User: The target is the DUF1883 domain-containing protein from Serratia marcescens.

Target sequence: MSHIHSREYMESGSVVSVQCSHQINVLLLDDSNYSAYKSGRSARYYGGFYTRFPVRIGVPHSGYWNVVLALPPGHRANIRYSINVIN

Starting nanobody, numbered sequentially along the chain: EVQLVESGGRLVRTGGSLRLSCAASGRTSSLMYMGWFRQAPGKEREVVAAIDWNLGLAWHADFVKGRFTISRDNAKNTVYLQMNSLKPEDTAVYYCAATEGFVYMPQDVHYWGQGTQVTVSS

Backbone model:
């Protein structure tokens, strides 16, 4: 199933802040791990499954990062969300 | 502890069909998702399909969509993978897998079966 995806350059120590109207997986991945994620292969990520918002995830080092918002397998919902990077 | 036993893997011809099954035993009340991964020779293990243990909601990877169907036996702790329109690239060891979490990727799996070989000949 498709997921919400945002790719953005982020500085070390920035915080990714996510608001969402529904419980959901929120993942932060570098480019190579995002490629693995899309292919269903083993991927390292920060984050996990959240039921309360906002979710805040620290950016471990400077570079391009991929924020993924994904419902658990088989689940569907209309969701409202925002993704902000706080420096 | 949960134990997973898969069966049904065998040699089939291109275009053929095959049904894999996986029986779960032990403390299955803690499971969130159960399903299938596969690993072809020289490749990494990848997600094939998953089913929500409690609600029966199914998910399939894009590369098998329309060809494979995961289902659950309503009576018991068994999931099935119906594999249709098989191709040589589907040749792999298929692993039954279960997790107590909501992220269904290889590194997040809590329980693995021993694997069952599926071989698709041209």
């Amino acid at each position: 199933m498709s997921h919400i995806h945002s790719r953005e350059y982020m500085e070390s120590g920035s915080v990714v802040s996510v608001q969402c109207s529904h419980q959901i997986n929120v993942l932060l991945l570098d480019d190579s791990n995002y490629s693995a994620y899309k292919s269903g292969r083993s991927a390292r990520y920060y984050g996990g499954f959240y039921t309360r918002f906002p979710v805040r995830i620290g950016v471990p080092h400077s570079g391009y990062w991929n924020v993924v918002l994904a419902l658990p397998p088989g689940h569907r919902a209309n969701i409202r969300y925002s993704i902000n990077v706080i420096n | 502890e949960v134990q997973l036993v898969e069966s049904g893997g065998r040699l089939v011809r291109t275009g053929g069909s095959l049904r894999l099954s996986c029986a779960a035993s032990g403390r299955t009340s803690s499971l969130m998702y159960m399903g299938w991964f596969r690993q072809a020779p020289g490749k990494e293990r990848e997600v094939v399909a998953a089913i929500d243990w409690n609600l029966g909601l199914a998910w399939h990877a894009d590369f098998v969509k329309g060809r494979f169907t995961i289902s659950r036996d309503n009576a018991k702790n068994t999931v099935y993978l119906q594999m249709n329109s098989l191709k040589p690239e589907d040749t792999a060891v298929y692993y039954c897998a279960a997790t107590e979490g909501f992220v269904y990727m290889p590194q997040d799996v809590h329980y693995w079966g021993q694997g069952t070989q599926v071989t698709v000949s041209s």

All structures and outcomes here are computed rather than measured, so real binding may differ.

What does D108I do in the binder's CDR3?

Advisor: D108I ranks far worse than the start. The binder's D108 lies against target Y45 and forms a hydrogen bond with it, whereas with isoleucine the prediction finds no reliable placement for the nanobody. A hydrocarbon side chain cannot accept a hydrogen bond, so the loss of that polar link is a likely cause. The start remains the working design.

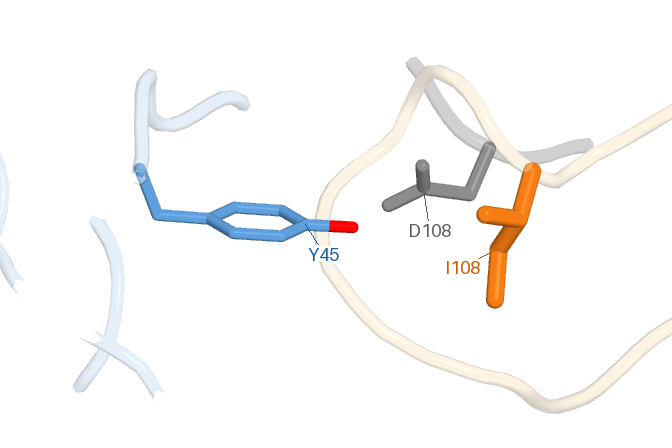
D108I is overlaid on the earlier pose beside target Y45, with the old side chain in gray, the new one in orange and the target in blue. These views use one predicted model apiece and draw its polar contacts as dashes; the text goes by what most predictions agree on, which may be fewer bonds.

User: How about F102Y, in the same loop?

Advisor: F102Y ranks better and becomes the working design. Tyrosine rests against target F49 and P72 just as phenylalanine does, a natural setting for an aromatic ring. Nearby, binder M105 gains contact with target G40, while binder V103 loses contact with target Y45. The added hydroxyl shows no hydrogen bond to the target, so the contacts do not clearly explain the gain.

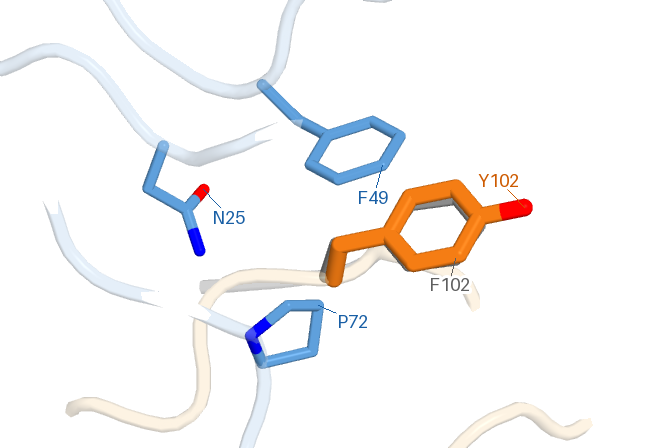
F102Y is shown with target N25, F49 and P72.

User: What if that tyrosine becomes arginine, Y102R?

Advisor: The calculation strongly disfavors Y102R, so tyrosine stays. In place of a ring seated on target F49 and P72, the design has a flexible, charged side chain, and no dependable complex emerges. Arginine is probably a poor partner for those two nonpolar residues.

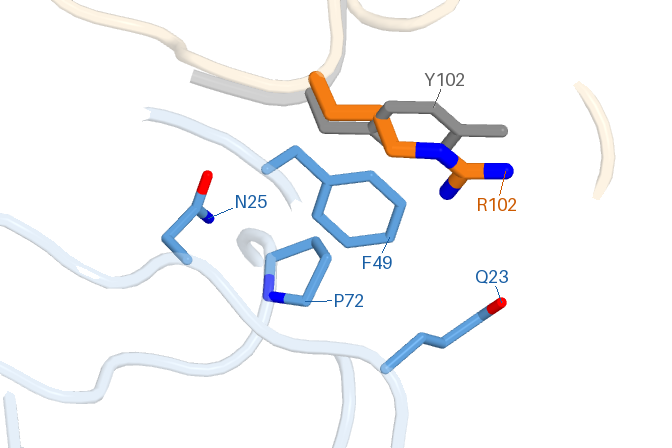
Y102R is laid onto the earlier pose near target Q23, N25, F49 and P72.

User: How does D108I fare with Y102 in place?

Advisor: It again ranks far worse and is dropped. The working design still has binder D108 hydrogen-bonded to target Y45, and isoleucine again leaves the docking uncertain. Whatever tyrosine adds at binder position 102 does not make up for the missing aspartate.

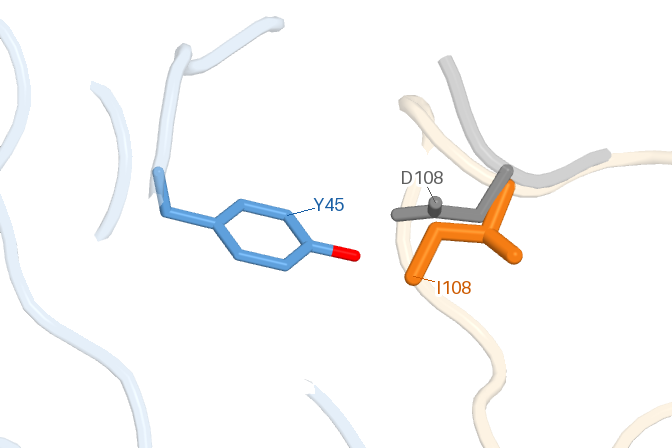
D108I is superimposed on the earlier pose next to target Y45.

User: What happens with P106Q in CDR3?

Advisor: This design ranks far below the working design. Binder P106 sits against target R41 and S42, but the glutamine version has no convincing position on the target. Proline offers a compact packing surface and restricts the backbone, so it may also hold the loop in a shape that presents its neighbors to the target. P106 is kept.

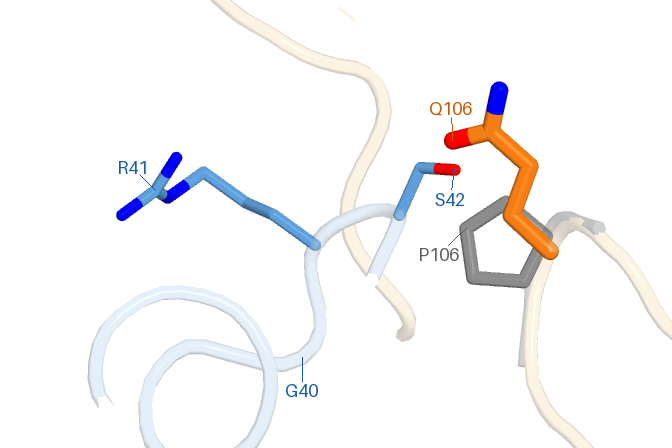
P106Q is placed on the earlier pose with target G40, R41 and S42.

User: And Q107Y, one residue along?

Advisor: Q107Y is heavily disfavored, and glutamine remains. In the working design, binder Q107 forms a hydrogen bond to the backbone of target A43. With tyrosine, the prediction cannot settle on a binding mode. A slender amide can reach a backbone group where a bulky ring plausibly cannot fit.

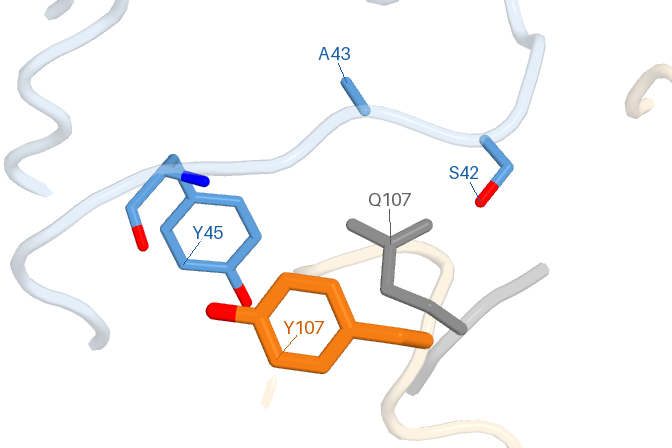
Q107Y is overlaid on the earlier pose beside target S42, A43 and Y45.

User: What does Y33T do in CDR1?

Advisor: It ranks far worse, so the working design keeps Y33. That tyrosine covers target P72, P73 and H75 and also forms a hydrogen bond with the histidine. The threonine design yields no trustworthy arrangement of the two proteins. Although threonine has a hydroxyl too, it is probably too short to supply either the same bond or the ring's broad surface.

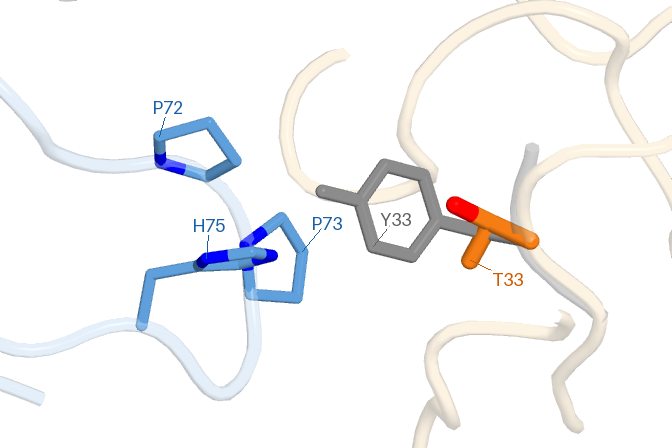
Y33T is laid onto the earlier pose with target P72, P73 and H75.

User: How about L55D in CDR2?

Advisor: The calculation favors L55D, and the working design now carries L55D/F102Y. Leucine only grazes target H75, whereas aspartate forms a hydrogen bond with it. A carboxylate is a good acceptor for a histidine NH, which may account for the gain.

Other contacts appear as well. Binder D52 packs against target H75, binder Y33 forms a hydrogen bond to the backbone of target P73, and the backbone of binder Y102 forms one to target N25.

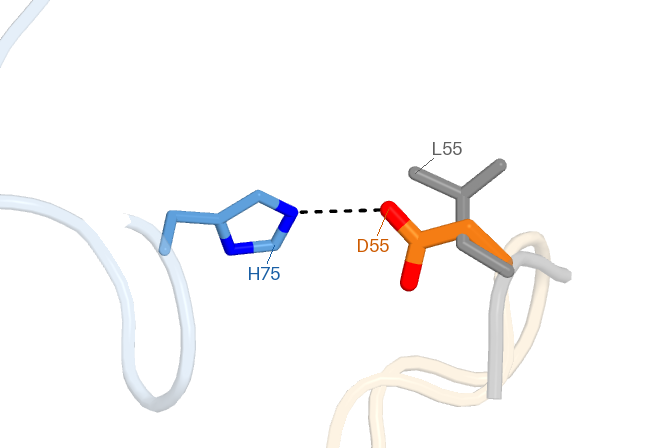
L55D is shown beside target H75.

User: Back in CDR3, what comes of Y102M?

Advisor: Y102M ranks far worse and is not kept. Tyrosine lies on target F49 and P72, with its backbone bonded to target N25, while methionine holds no consistent contact. The nanobody also shifts, and target H75 loses both its packing with binder D52 and its hydrogen bond with binder D55. Together with Y102R, this suggests that the site needs a flat ring and that hydrophobic character alone is insufficient.

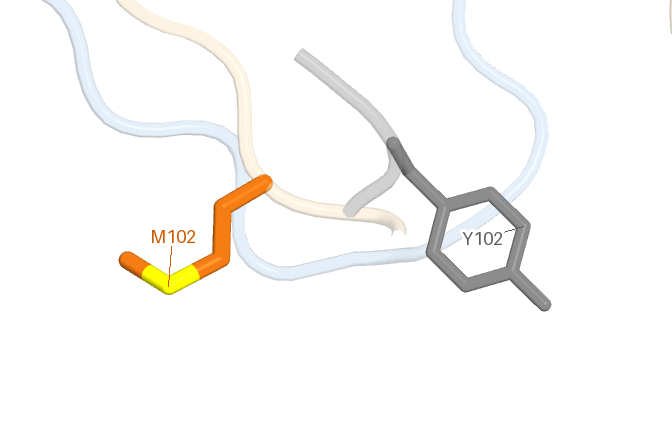
Y102M is shown with the old binder laid onto the new pose and no target residue near enough to draw.

User: What is the effect of Q107I?

Advisor: The design ranks worse, so Q107 stays. In the current working design, this glutamine lies along target S42, A43 and Y45, with hydrogen bonds to S42 and the A43 backbone. Isoleucine makes neither bond and only brushes target S42 through Y45. Binder V103 and Y104 pick up contacts with target G48 and P73, respectively, but these apparently do not offset the loss.

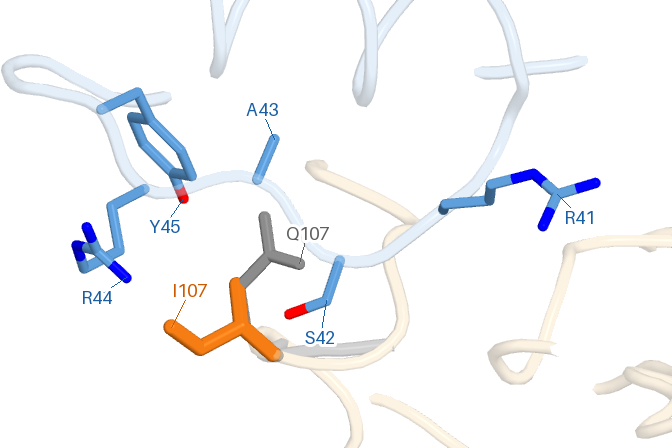
Q107I appears with target R41, S42, A43, R44 and Y45.

User: How does P106T compare?

Advisor: P106T is strongly disfavored and is set aside. Proline touches both target R41 and S42, while threonine retains only S42, and binder M105 comes away from target G40. Binder V103 again reaches target G48, and binder Y104 target P73, without rescuing the design. Even a small replacement seems unable to reproduce the way proline seats this part of the loop.

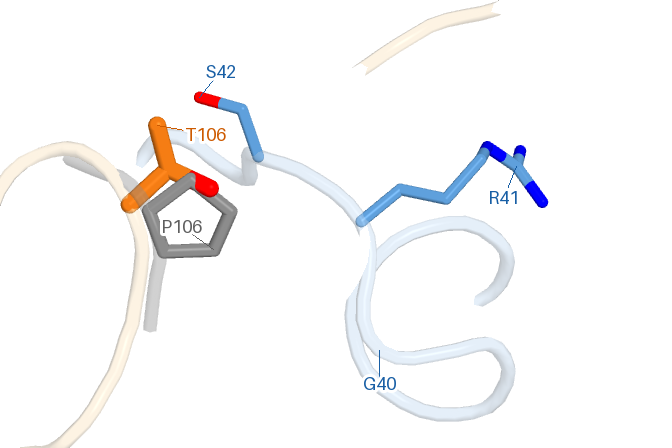
P106T is shown with target G40, R41 and S42.

User: And glutamate there, P106E?

Advisor: This also ranks far worse, leaving proline in place. An acid might be expected to pair with target R41, but glutamate loses that contact and touches only target S42. Its neighbors suffer too: binder M105 leaves target G40, and binder Q107 loses both its packing and its hydrogen bond with target S42. Losses on both sides support the idea that proline organizes the loop.

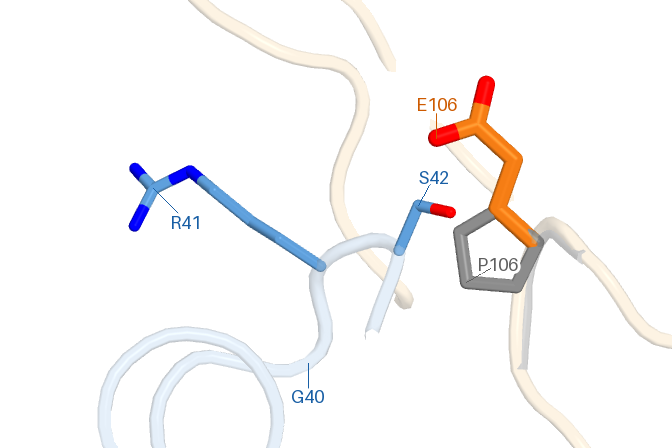
P106E is drawn alongside target G40, R41 and S42.

User: What about H110D, further along CDR3?

Advisor: H110D ranks better, making L55D/F102Y/H110D the working design. Neither histidine nor aspartate has a persistent contact with the target here. Elsewhere, binder V103 now packs against target G48, and binder Y104 against target P73. An indirect effect on loop shape or charge is possible, but the same contacts appear with the disfavored Q107I and P106T, so they do not by themselves explain the result.

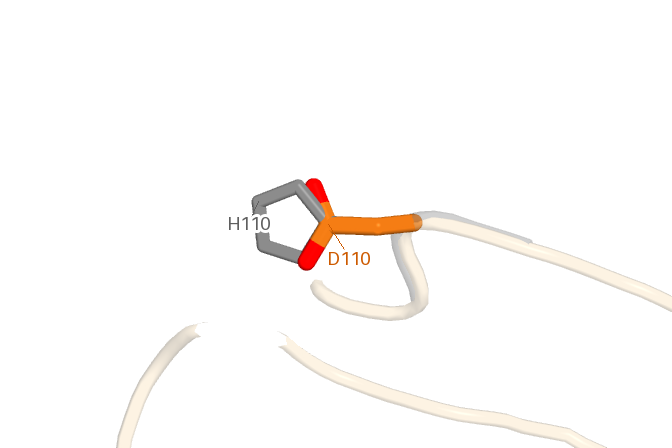
H110D is shown with no target residue close enough to include.

User: How does P106E do now that D110 is present?

Advisor: Once more the calculation strongly disfavors it. The working design has binder P106 against target R41 and S42, and this time the glutamate version cannot be placed with any certainty. Proline is retained, having outranked glutamine, threonine and glutamate by wide margins.

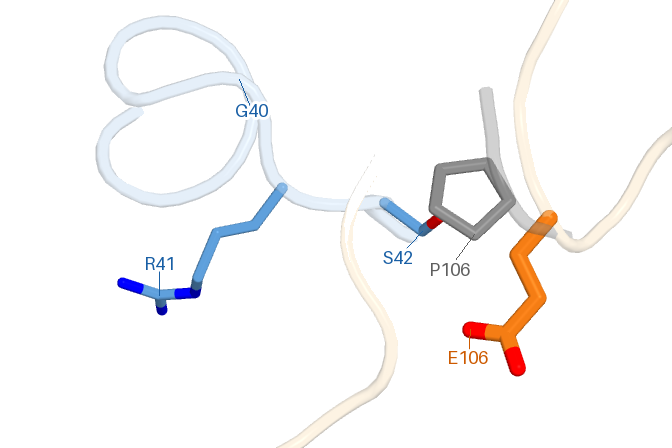
P106E is superimposed on the earlier pose near target G40, R41 and S42.

User: What does L57Y do in CDR2?

Advisor: L57Y ranks far worse, so leucine stays. Binder L57 rests on target G74 and H75, whereas tyrosine keeps only G74. Hydrogen bonds also disappear between binder Y33 and target H75, and between the backbone of binder Y102 and target N25. The larger ring may disturb the fit around the histidine, with effects that spread to CDR3.

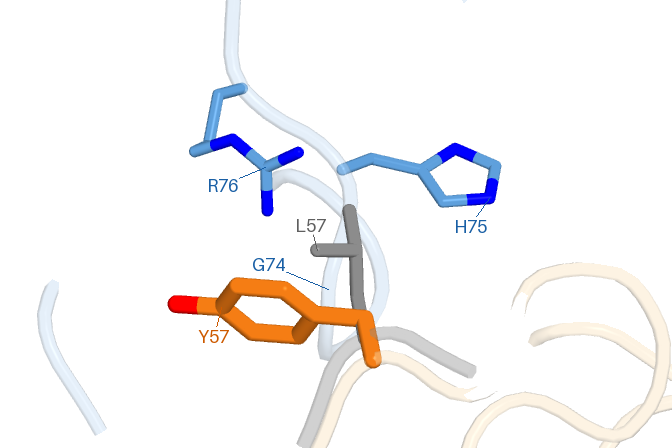
L57Y appears beside target G74, H75 and R76.

User: How about an aromatic ring at binder position 108, D108F?

Advisor: D108F is disfavored by a wide margin, and aspartate is kept. Phenylalanine could in principle stack on target Y45, but it gives up the aspartate's hydrogen bond to that residue, and no credible docking results. As with isoleucine, a nonpolar surface seems no substitute for the polar partner. These changes do not reveal whether the negative charge itself is needed.

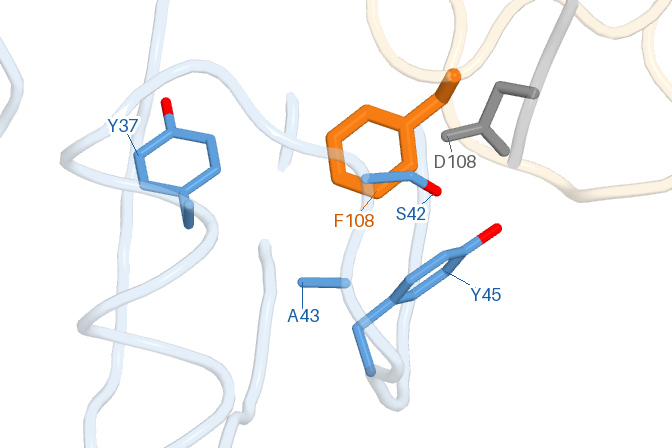
D108F is overlaid on the earlier pose with target Y37, S42, A43 and Y45.

User: What happens with Q107R?

Advisor: The design ranks far worse and is not carried forward. Arginine touches target S42 and R44 but lacks the glutamine's hydrogen bonds to target S42 and the A43 backbone. It also brings a positive charge close to target R44, which probably adds repulsion, and binder V103 loses contact with target G48. Like tyrosine and isoleucine, it appears a poor match for a site suited to a neutral amide.

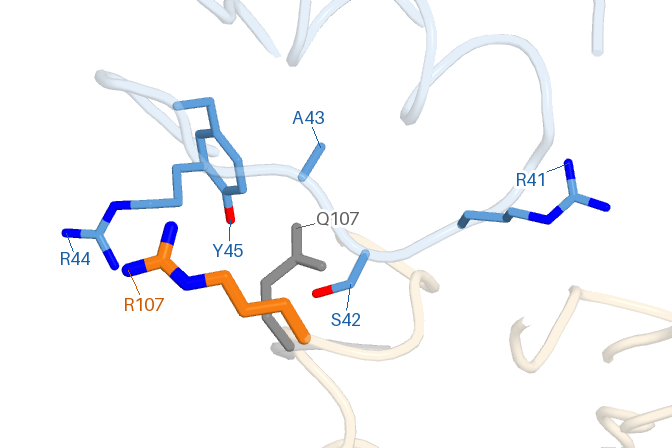
Q107R is shown among target R41, S42, A43, R44 and Y45.

User: And A50V, in CDR2?

Advisor: The calculation strongly disfavors A50V, so alanine remains. Binder A50 makes only glancing contact with target P73, yet valine leaves the complex without a well-defined arrangement. So faint a contact explains little. One possibility is that there is no room for a branched side chain, either against the target or among neighboring binder residues.

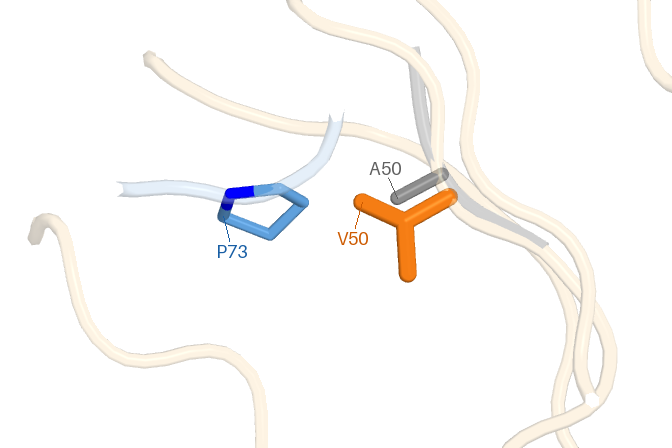
A50V is laid onto the earlier pose next to target P73.

User: What does returning to phenylalanine with Y102F do?

Advisor: Y102F ranks worse, and tyrosine is kept. Phenylalanine preserves the packing on target F49 and P72 and the backbone hydrogen bond to target N25, though binder V103 loses target G48. The penalty is smaller than for arginine or methionine, consistent with the ring doing most of the work. The preference for tyrosine agrees with F102Y, but no direct contact accounts for it.

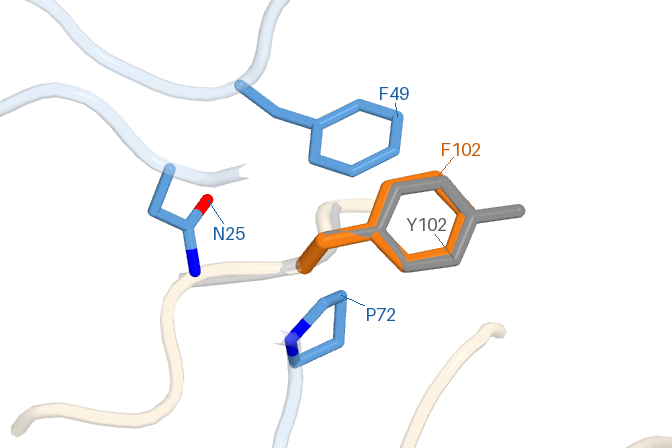
Y102F is drawn with target N25, F49 and P72.

User: Which design ranks best overall, and what does this target want from a binder?

Advisor: The best of the series is L55D/F102Y/H110D, which ranks far better than the start and has a confidently predicted interface.

Its sequence is: EVQLVESGGRLVRTGGSLRLSCAASGRTSSLMYMGWFRQAPGKEREVVAAIDWNDGLAWHADFVKGRFTISRDNAKNTVYLQMNSLKPEDTAVYYCAATEGYVYMPQDVDYWGQGTQVTVSS

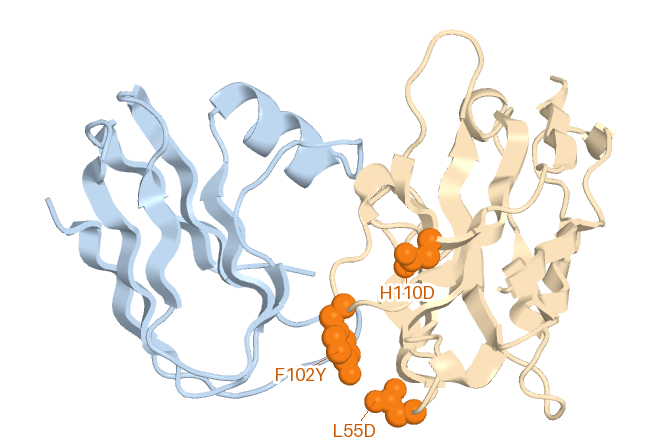
The whole complex shows the target in pale blue and the binder in pale orange, with the L55D/F102Y/H110D side chains as orange spheres.

In CDR3, the predictions favor an aromatic ring at position 102, preferably tyrosine, against target F49 and P72. They also favor proline at 106 against target R41 and S42, glutamine at 107 to bond with target S42 and the A43 backbone, and aspartate at 108 to bond with target Y45. Aspartate is preferred to histidine at binder position 110, although it has no steady partner on the target.

Around target P72 through H75, the favored binder combines packing with hydrogen bonds. Its Y33, D52 and D55 all bond to the histidine, while its Y33, L57, W59 and Y104 cover the loop. Binder M105 meets target Y37 and G40, and framework residues E44 and V47 meet target R41 and G40, respectively, though no change tests these three binder positions.

The predictions argue against nonpolar replacements for binder D108, replacing P106 or Q107, removing the ring at 33 or 102, and adding bulk at 50 or 57. A positive charge beside target R44 also looks unfavorable.